Designing a nanobody against a YqcC-like protein

How can a binder cover a surface where greasy and charged side chains lie close together? This site on a YqcC-like domain-containing protein from Cardiobacterium mixes aromatic and aliphatic groups with acids and bases, across both helices and loops. Burying nonpolar surface is generally favorable, but a polar group stripped of water needs a new partner.

The target sequence: MNALEHMHELLAALELALLEAGWWGDASPDDAALTSIEPFCVDTLRFSEWLQWVYIPKMRDYIASQGALPERSGLLAIAEEAWRGSAEDTRGLLLVMRALDGLVNNDAATPQHLQEVRRRYQRH

The starting nanobody: QLQLVESGGGLVQAGGSMRLSCAASGTIDFYWMGWHRQAPGKQRELVAKIIWSSTKYDDSVKGRFTISRDNTKNTVYLQMNSLKVEDTAVYYCAAELFNSPGFWYWGQGTQVTVSS

Predicted structure:
Amino acid sequence: MNALEHMHELLAALELALLEAGWWGDASPDDAALTSIEPFCVDTLRFSEWLQWVYIPKMRDYIASQGALPERSGLLAIAEEAWRGSAEDTRGLLLVMRALDGLVNNDAATPQHLQEVRRRYQRH
Amino acid sequence: QLQLVESGGGLVQAGGSMRLSCAASGTIDFYWMGWHRQAPGKQRELVAKIIWSSTKYDDSVKGRFTISRDNTKNTVYLQMNSLKVEDTAVYYCAAELFNSPGFWYWGQGTQVTVSS
Repeated sequence: MNALEHMHELLAALELALLEAGWWGDASPDDAALTSIEPFCVDTLRFSEWLQWVYIPKMRDYIASQGALPERSGLLAIAEEAWRGSAEDTRGLLLVMRALDGLVNNDAATPQHLQEVRRRYQRH
Repeated sequence: QLQLVESGGGLVQAGGSMRLSCAASGTIDFYWMGWHRQAPGKQRELVAKIIWSSTKYDDSVKGRFTISRDNTKNTVYLQMNSLKVEDTAVYYCAAELFNSPGFWYWGQGTQVTVSS
């Protein structure tokens, strides 16, 4: 399985992880919230909303238009900070964040990260 | 890796106008694009940045400078009007990918000199 196929798999797993946490919304934020000039739309969106409404669609667009993964990914550190002390169980989401960063950054532990994500989100 | 090349700098009299261009080696659709400047003896400072339909300007240039982009040419522009001597600096184009804030790609810079 090539890196783009792994990315599509992880984006699907991210949708499932957001559903598991109860953070997958049905109604899009307005255009002003989605076009914040601030990184991650930190002034207008929760990080989970940014993942659903900005990151997932833009990463799919990136893959389709570029035929490759981006050079860098910096999601895990932001996720850890955003969800520090959260009442919800974010372990599944953090596994997906780690796998996304590992895949894009070509981390040697990526095969293990992918397996952890598959164990949690693959249906039998 | 994204490469950025600035052009359009030079000498201009106070009150004049100048347009800087930044050509990117690939698509800029997914990047914050920005202009920073560094005057002699000063720290590099943000002048303007743009992503998608959103822009932000340093207060010292609002109303005088306009950042824009042409995604079909992978080019970002800085239109500088009503130039002042204090706008004299090296201007740098910068890019930051939407999913990895904190890491900027930089051009080599272009000198802008505003004479009184």

All structures here are models, and computation, not experiment, decides whether a mutation strengthens binding, weakens it or leaves it alone. Residues are numbered sequentially along each chain, not by an antibody scheme. Each candidate is made by mutating the reference, the best nanobody so far, which at first is the starting design.

Mutating glutamate 96 to arginine, in the binder's CDR3 loop, is predicted to be severely damaging. Glu96 has no steady contact with the target, and the arginine variant cannot be placed with confidence. The contacts do not explain this, though reversing a charge might disturb the loop.

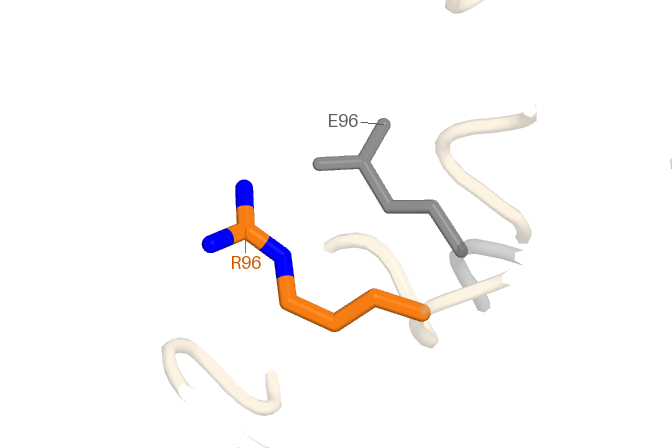
Glutamate 96 to arginine, with the old side chain gray and the new one orange; target residues, blue in close-ups, are too distant to appear here. Here and below, any dashes link polar atoms that lie close in one sampled model; the discussion ignores those that don't recur across predictions.

Combining phenylalanine 30 to valine in CDR1 with lysine 56 to glutamate in CDR2 gives a candidate far inferior by the score. In the reference, Phe30 rests on target Asp61 and Tyr62, while Lys56 lies against target Ile37 and forms a salt bridge with target Glu38. No reliable complex emerges. Losing the ring or setting two acids face to face could each be responsible.

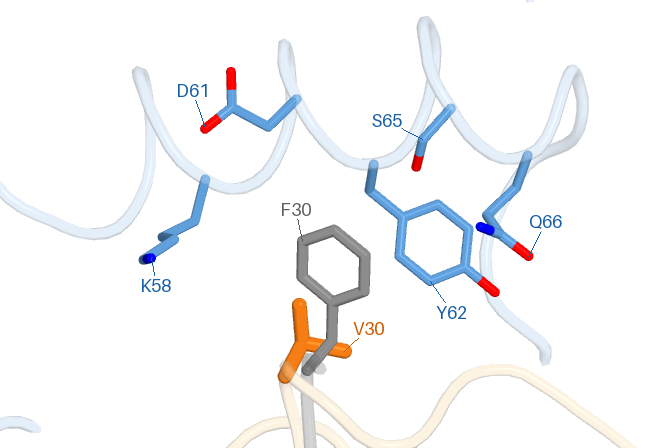
Phenylalanine 30 to valine, overlaid on the reference pose near target Asp61 and Tyr62.

Two CDR2 mutations, tryptophan 52 to phenylalanine and serine 54 to glycine, are together predicted to be damaging. The smaller ring keeps target Lys58 but no longer reaches target Val54. Glycine gives up serine's hydrogen bond to the backbone of target Thr35 and only grazes target Ile37. The hydrogen bond to that isoleucine's backbone also passes from binder Trp32 to binder Lys49.

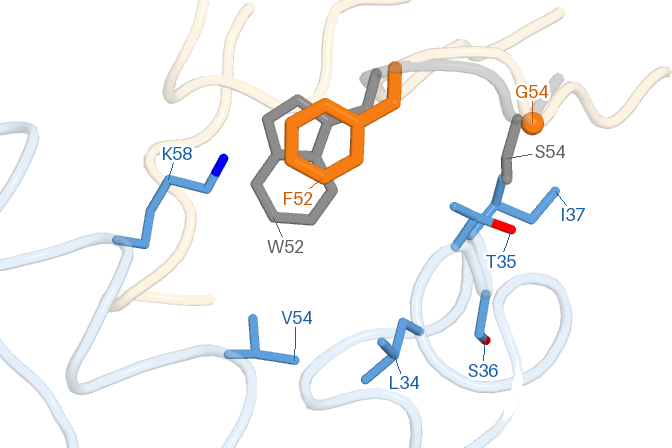
Tryptophan 52 to phenylalanine and serine 54 to glycine, with target Thr35, Ile37, Val54 and Lys58.

With phenylalanine 30 to arginine and tryptophan 52 to phenylalanine, the candidate is far inferior to the reference by the score. The original rings cover a helical stretch of the target from Val54 to Tyr62. Arginine could in principle pair with target Asp61, but there is no trustworthy model to show it doing so.

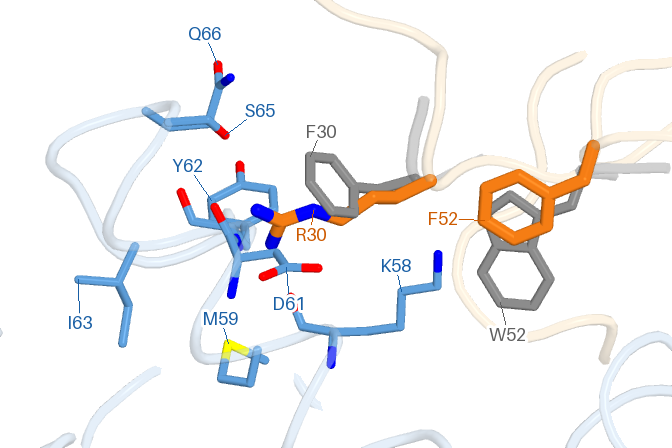
Phenylalanine 30 to arginine and tryptophan 52 to phenylalanine, overlaid on the reference pose near target Lys58, Asp61 and Tyr62.

On its own, tryptophan 52 to tyrosine is predicted to be damaging. The variant's placement is uncertain, so its contacts cannot be read. Tryptophan spans target Val54 and Lys58, and a single ring with a hydroxyl may cover their hydrocarbon less well.

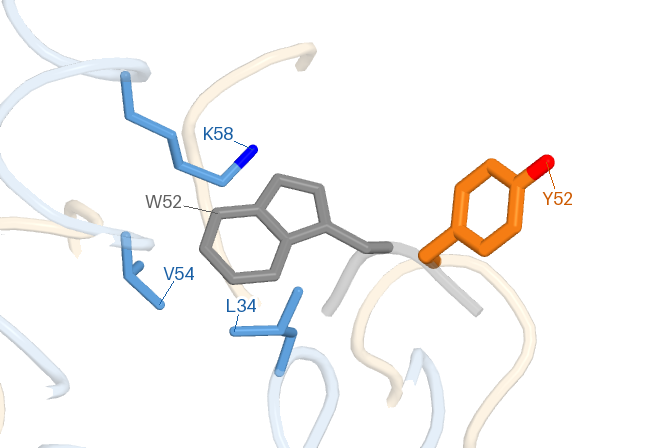
Tryptophan 52 to tyrosine beside target Leu34, Val54 and Lys58.

Pairing leucine 97 to methionine with tyrosine 105 to asparagine, both in CDR3, is predicted to be advantageous. Leucine touches target Pro70, whereas the longer, more flexible methionine also reaches target Tyr62. Asparagine gives up tyrosine's hydrogen bond and packing with target Glu71, and binder Phe98 gains contact with target Trp50. Better nonpolar coverage is a plausible cause, although this candidate cannot separate the mutations. Both pass into the new reference.

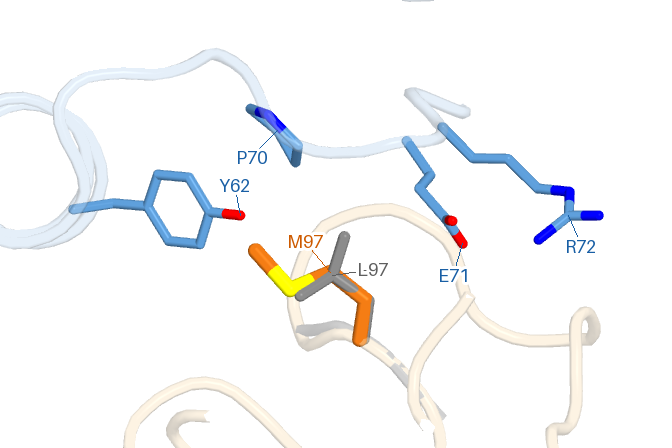
Leucine 97 to methionine near target Tyr62 and Pro70.

A candidate carrying phenylalanine 30 to tryptophan and, in CDR2, threonine 55 to leucine is far inferior by the score. Tryptophan keeps target Asp61 and Tyr62 and adds target Gln66, while either residue at binder position 55 only brushes target Ile37. These contacts do not account for the drop. Touching more of the target need not improve a design.

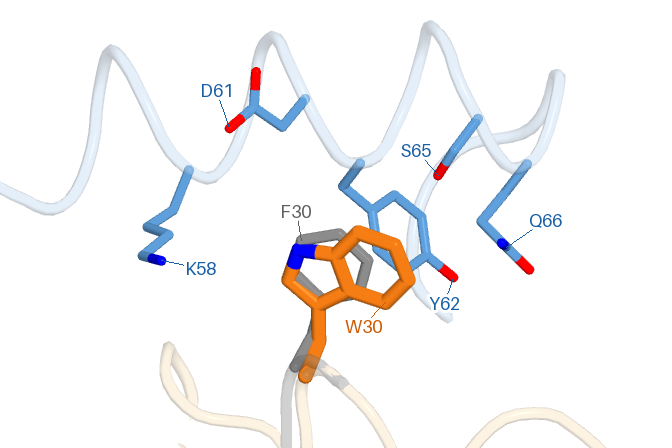
Phenylalanine 30 to tryptophan beside target Asp61, Tyr62 and Gln66.

In CDR3, phenylalanine 98 to leucine with phenylalanine 103 to tryptophan is predicted to be highly damaging. Phe98 nestles among target Trp50, Tyr55, Lys58 and Met59, and Phe103 leans on target Arg72. The variant has no dependable pose. Leucine may underfill the first site, or tryptophan may crowd the second.

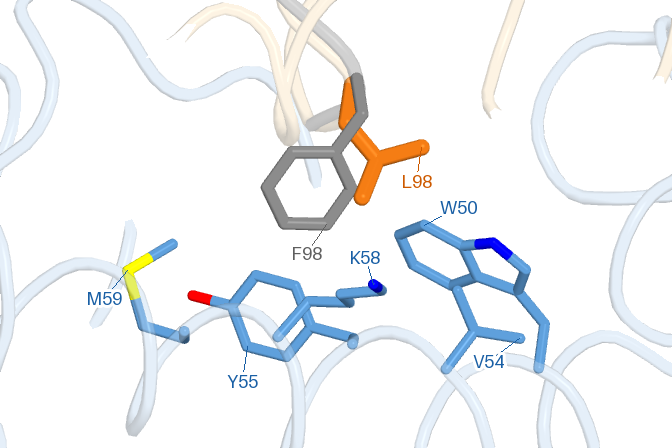
Phenylalanine 98 to leucine among target Trp50, Tyr55, Lys58 and Met59.

Changing phenylalanine 30 to isoleucine and tryptophan 32 to glutamate, both in CDR1, leaves the design far inferior by the score. Binder Trp32 normally covers target Ile37 and Pro39 and hydrogen-bonds to the isoleucine's backbone. A carboxylate can neither donate a hydrogen bond nor offer a broad nonpolar face. Still, the complex is uncertain and the ring at position 30 is also gone, so the cause remains open.

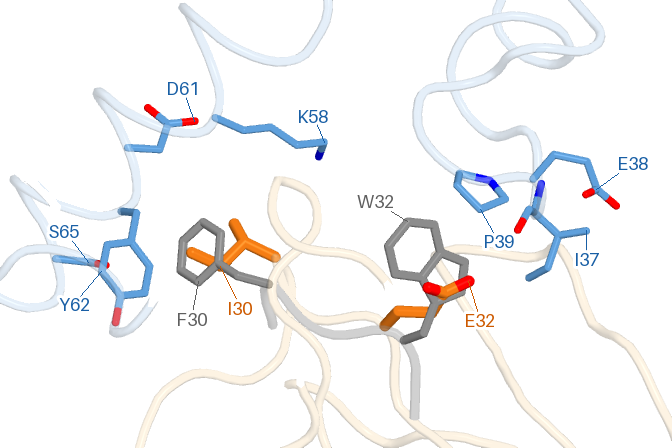
Phenylalanine 30 to isoleucine and tryptophan 32 to glutamate, with target Ile37, Pro39, Asp61 and Tyr62.

Serine 54 to lysine is predicted to be strongly damaging. The hydrogen bond from this position moves from the backbone of target Thr35 to that of target Ala32, and its contact with target Ile37 disappears. Binder Trp32 loses its hydrogen bond too. The long side chain seems to shift the binder along a target loop that serine fits closely.

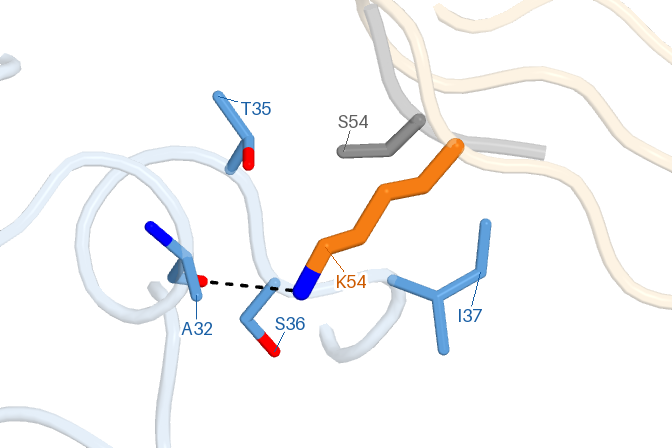
Serine 54 to lysine near target Ala32, Thr35 and Ile37.

Mutating tryptophan 52 to glutamine yields a candidate far inferior by the score. Glutamine leaves target Val54 and Lys58 for target Thr35. Binder Lys49 and Ser54 gain hydrogen bonds while binder Trp32 loses one, and the new polar contacts apparently cannot replace a broad ring against the helix.

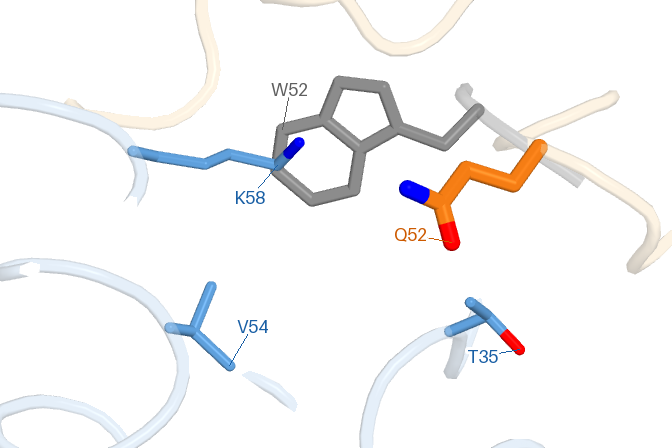
Tryptophan 52 to glutamine with target Thr35, Val54 and Lys58.

Reverting asparagine 105 to tyrosine is predicted to be tolerated, with essentially no change. The hydrogen bond and packing with target Glu71 return without evident benefit, perhaps because water serves that glutamate equally well. Since this candidate differs from the start only by Met97, the earlier gain can be attributed to the methionine. The reference keeps Asn105.

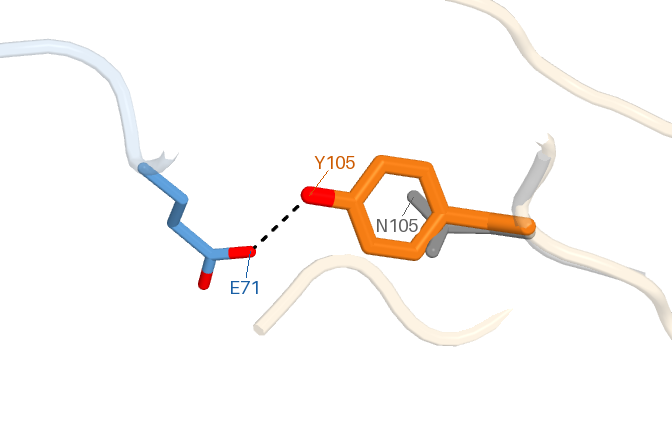
Asparagine 105 to tyrosine beside target Glu71.

Phenylalanine 98 to threonine is predicted to be very damaging. A small polar side chain replaces the ring lodged against target Trp50, Tyr55, Lys58 and Met59, and no convincing complex results. This single mutation suggests that the patch needs substantial nonpolar bulk.

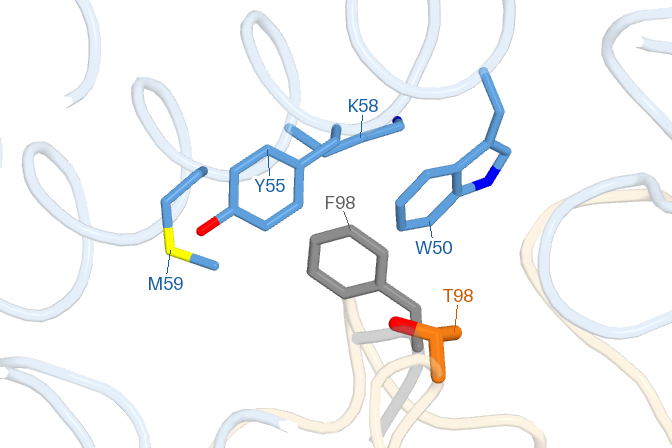
Phenylalanine 98 to threonine, overlaid on the reference pose among target Trp50, Tyr55, Lys58 and Met59.

In CDR2, isoleucine 50 to valine together with isoleucine 51 to valine is inferior by the score. Both isoleucines only skim target Ile37; afterwards, binder Val51 sits against it and binder Val50 has no steady contact. Binder Trp32 loses its hydrogen bond, and binder Trp52 trades target Val54 for target Thr35. The trimming may act indirectly, by altering how the loop is supported.

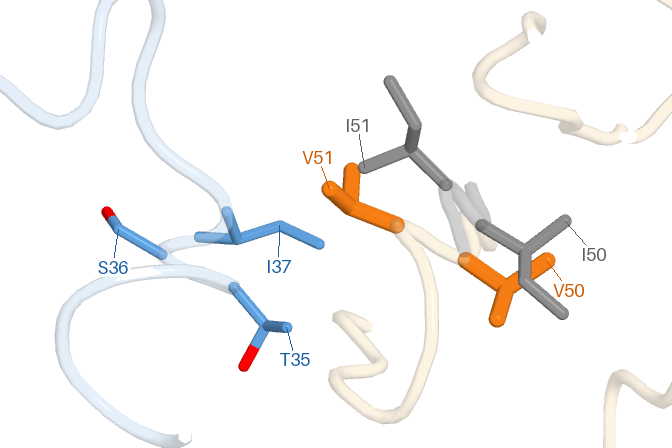
Isoleucine 50 to valine and isoleucine 51 to valine near target Thr35, Ser36 and Ile37.

Serine 100 to threonine, in CDR3, is predicted to be severely damaging. Both residues touch target Arg72 and Ser73, so the local contacts offer no explanation. Elsewhere, binder Thr27, Trp32 and Trp52 each lose an interaction, which hints that the added methyl group changes how the whole nanobody sits.

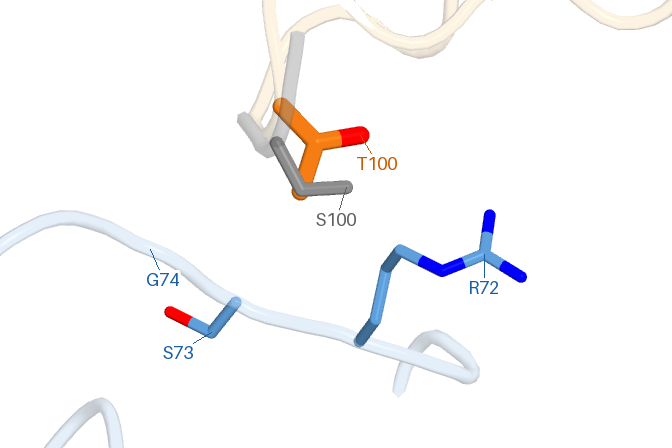
Serine 100 to threonine beside target Arg72, Ser73 and Gly74.

Joining tryptophan 52 to isoleucine with asparagine 99 to leucine gives a design far inferior by the score. In CDR3, Asn99 touches target Tyr55 and Met59 and hydrogen-bonds to the target backbone at Arg72 and, through its own backbone, at Gly74. The variant cannot be modelled reliably. Because other replacements of Trp52 also fare poorly, this says little about leucine itself.

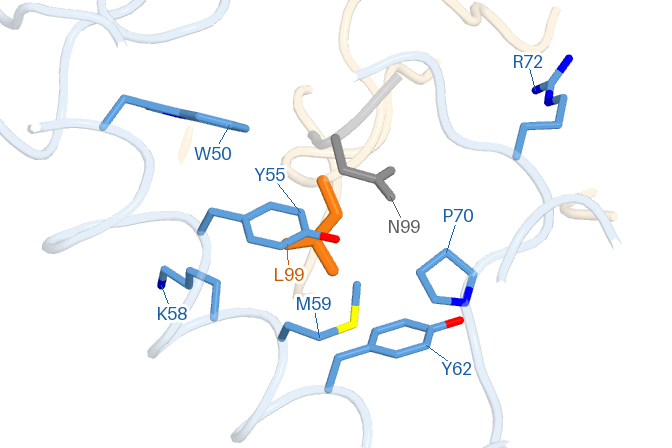
Asparagine 99 to leucine near target Tyr55, Met59 and Arg72.

Alone, asparagine 99 to phenylalanine is predicted to be highly advantageous. The ring keeps target Tyr55 and Met59 and extends to target Lys58, Tyr62 and Pro70. Both of the asparagine's hydrogen bonds go, as does one from binder Gln1 to target Glu71, and binder Phe98 takes over target Val54 from binder Trp52. Filling this largely nonpolar hollow appears to be worth much more than the lost bonds. The candidate becomes the reference.

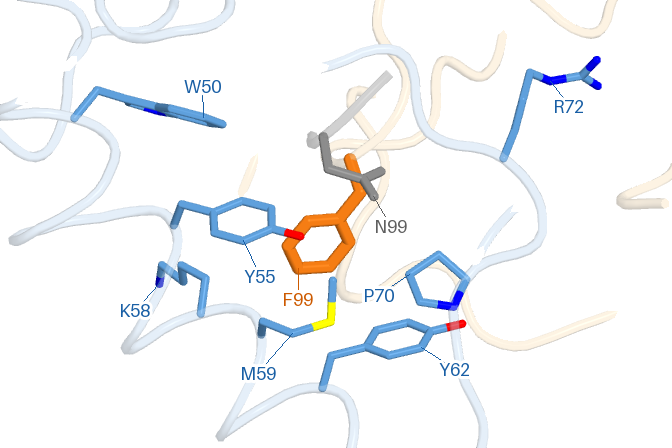
Asparagine 99 to phenylalanine among target Tyr55, Lys58, Met59, Tyr62 and Pro70.

The best design overall therefore carries leucine 97 to methionine, asparagine 99 to phenylalanine and tyrosine 105 to asparagine. It is far superior to the start by the score, and its interface is predicted with confidence.

The final sequence: QLQLVESGGGLVQAGGSMRLSCAASGTIDFYWMGWHRQAPGKQRELVAKIIWSSTKYDDSVKGRFTISRDNTKNTVYLQMNSLKVEDTAVYYCAAEMFFSPGFWNWGQGTQVTVSS

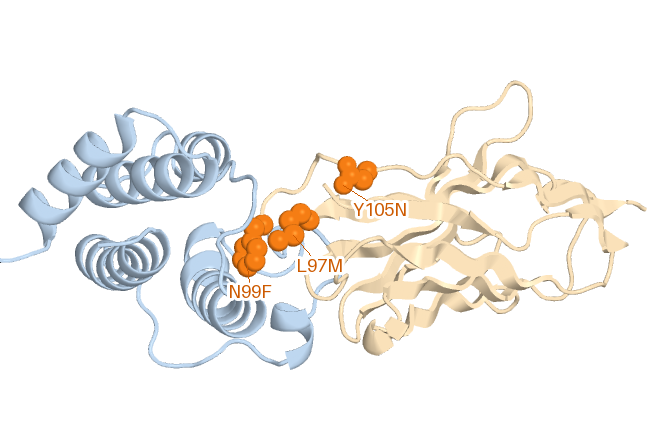
The whole final complex, with the target pale blue, the binder pale orange and the side chains that differ from the start as orange spheres.

The predictions favor a binder that lays large nonpolar side chains on the patch formed by target Trp50, Val54, Tyr55, Met59, Tyr62, Pro70 and, presumably, the hydrocarbon stem of Lys58. Binder Phe98 and Phe99 supply the rings, with flexible Met97 alongside, while binder Phe30 and the broad Trp52 are best retained against the same helix. At the target loop around Ile37, the favored arrangement is more polar: binder Trp32 and small Ser54 hydrogen-bond to the target backbone, and binder Lys56 pairs with target Glu38. The evidence for binder positions 30, 32 and 56 is weaker, since they are only mutated in pairs.

In the binder, the predictions argue against shrinking Trp52 or Phe98, enlarging Ser54 or Ser100, and reversing the charge of Glu96. The hydrogen bond from position 105 appears dispensable, and those from position 99 are worth trading for an aromatic ring that fits.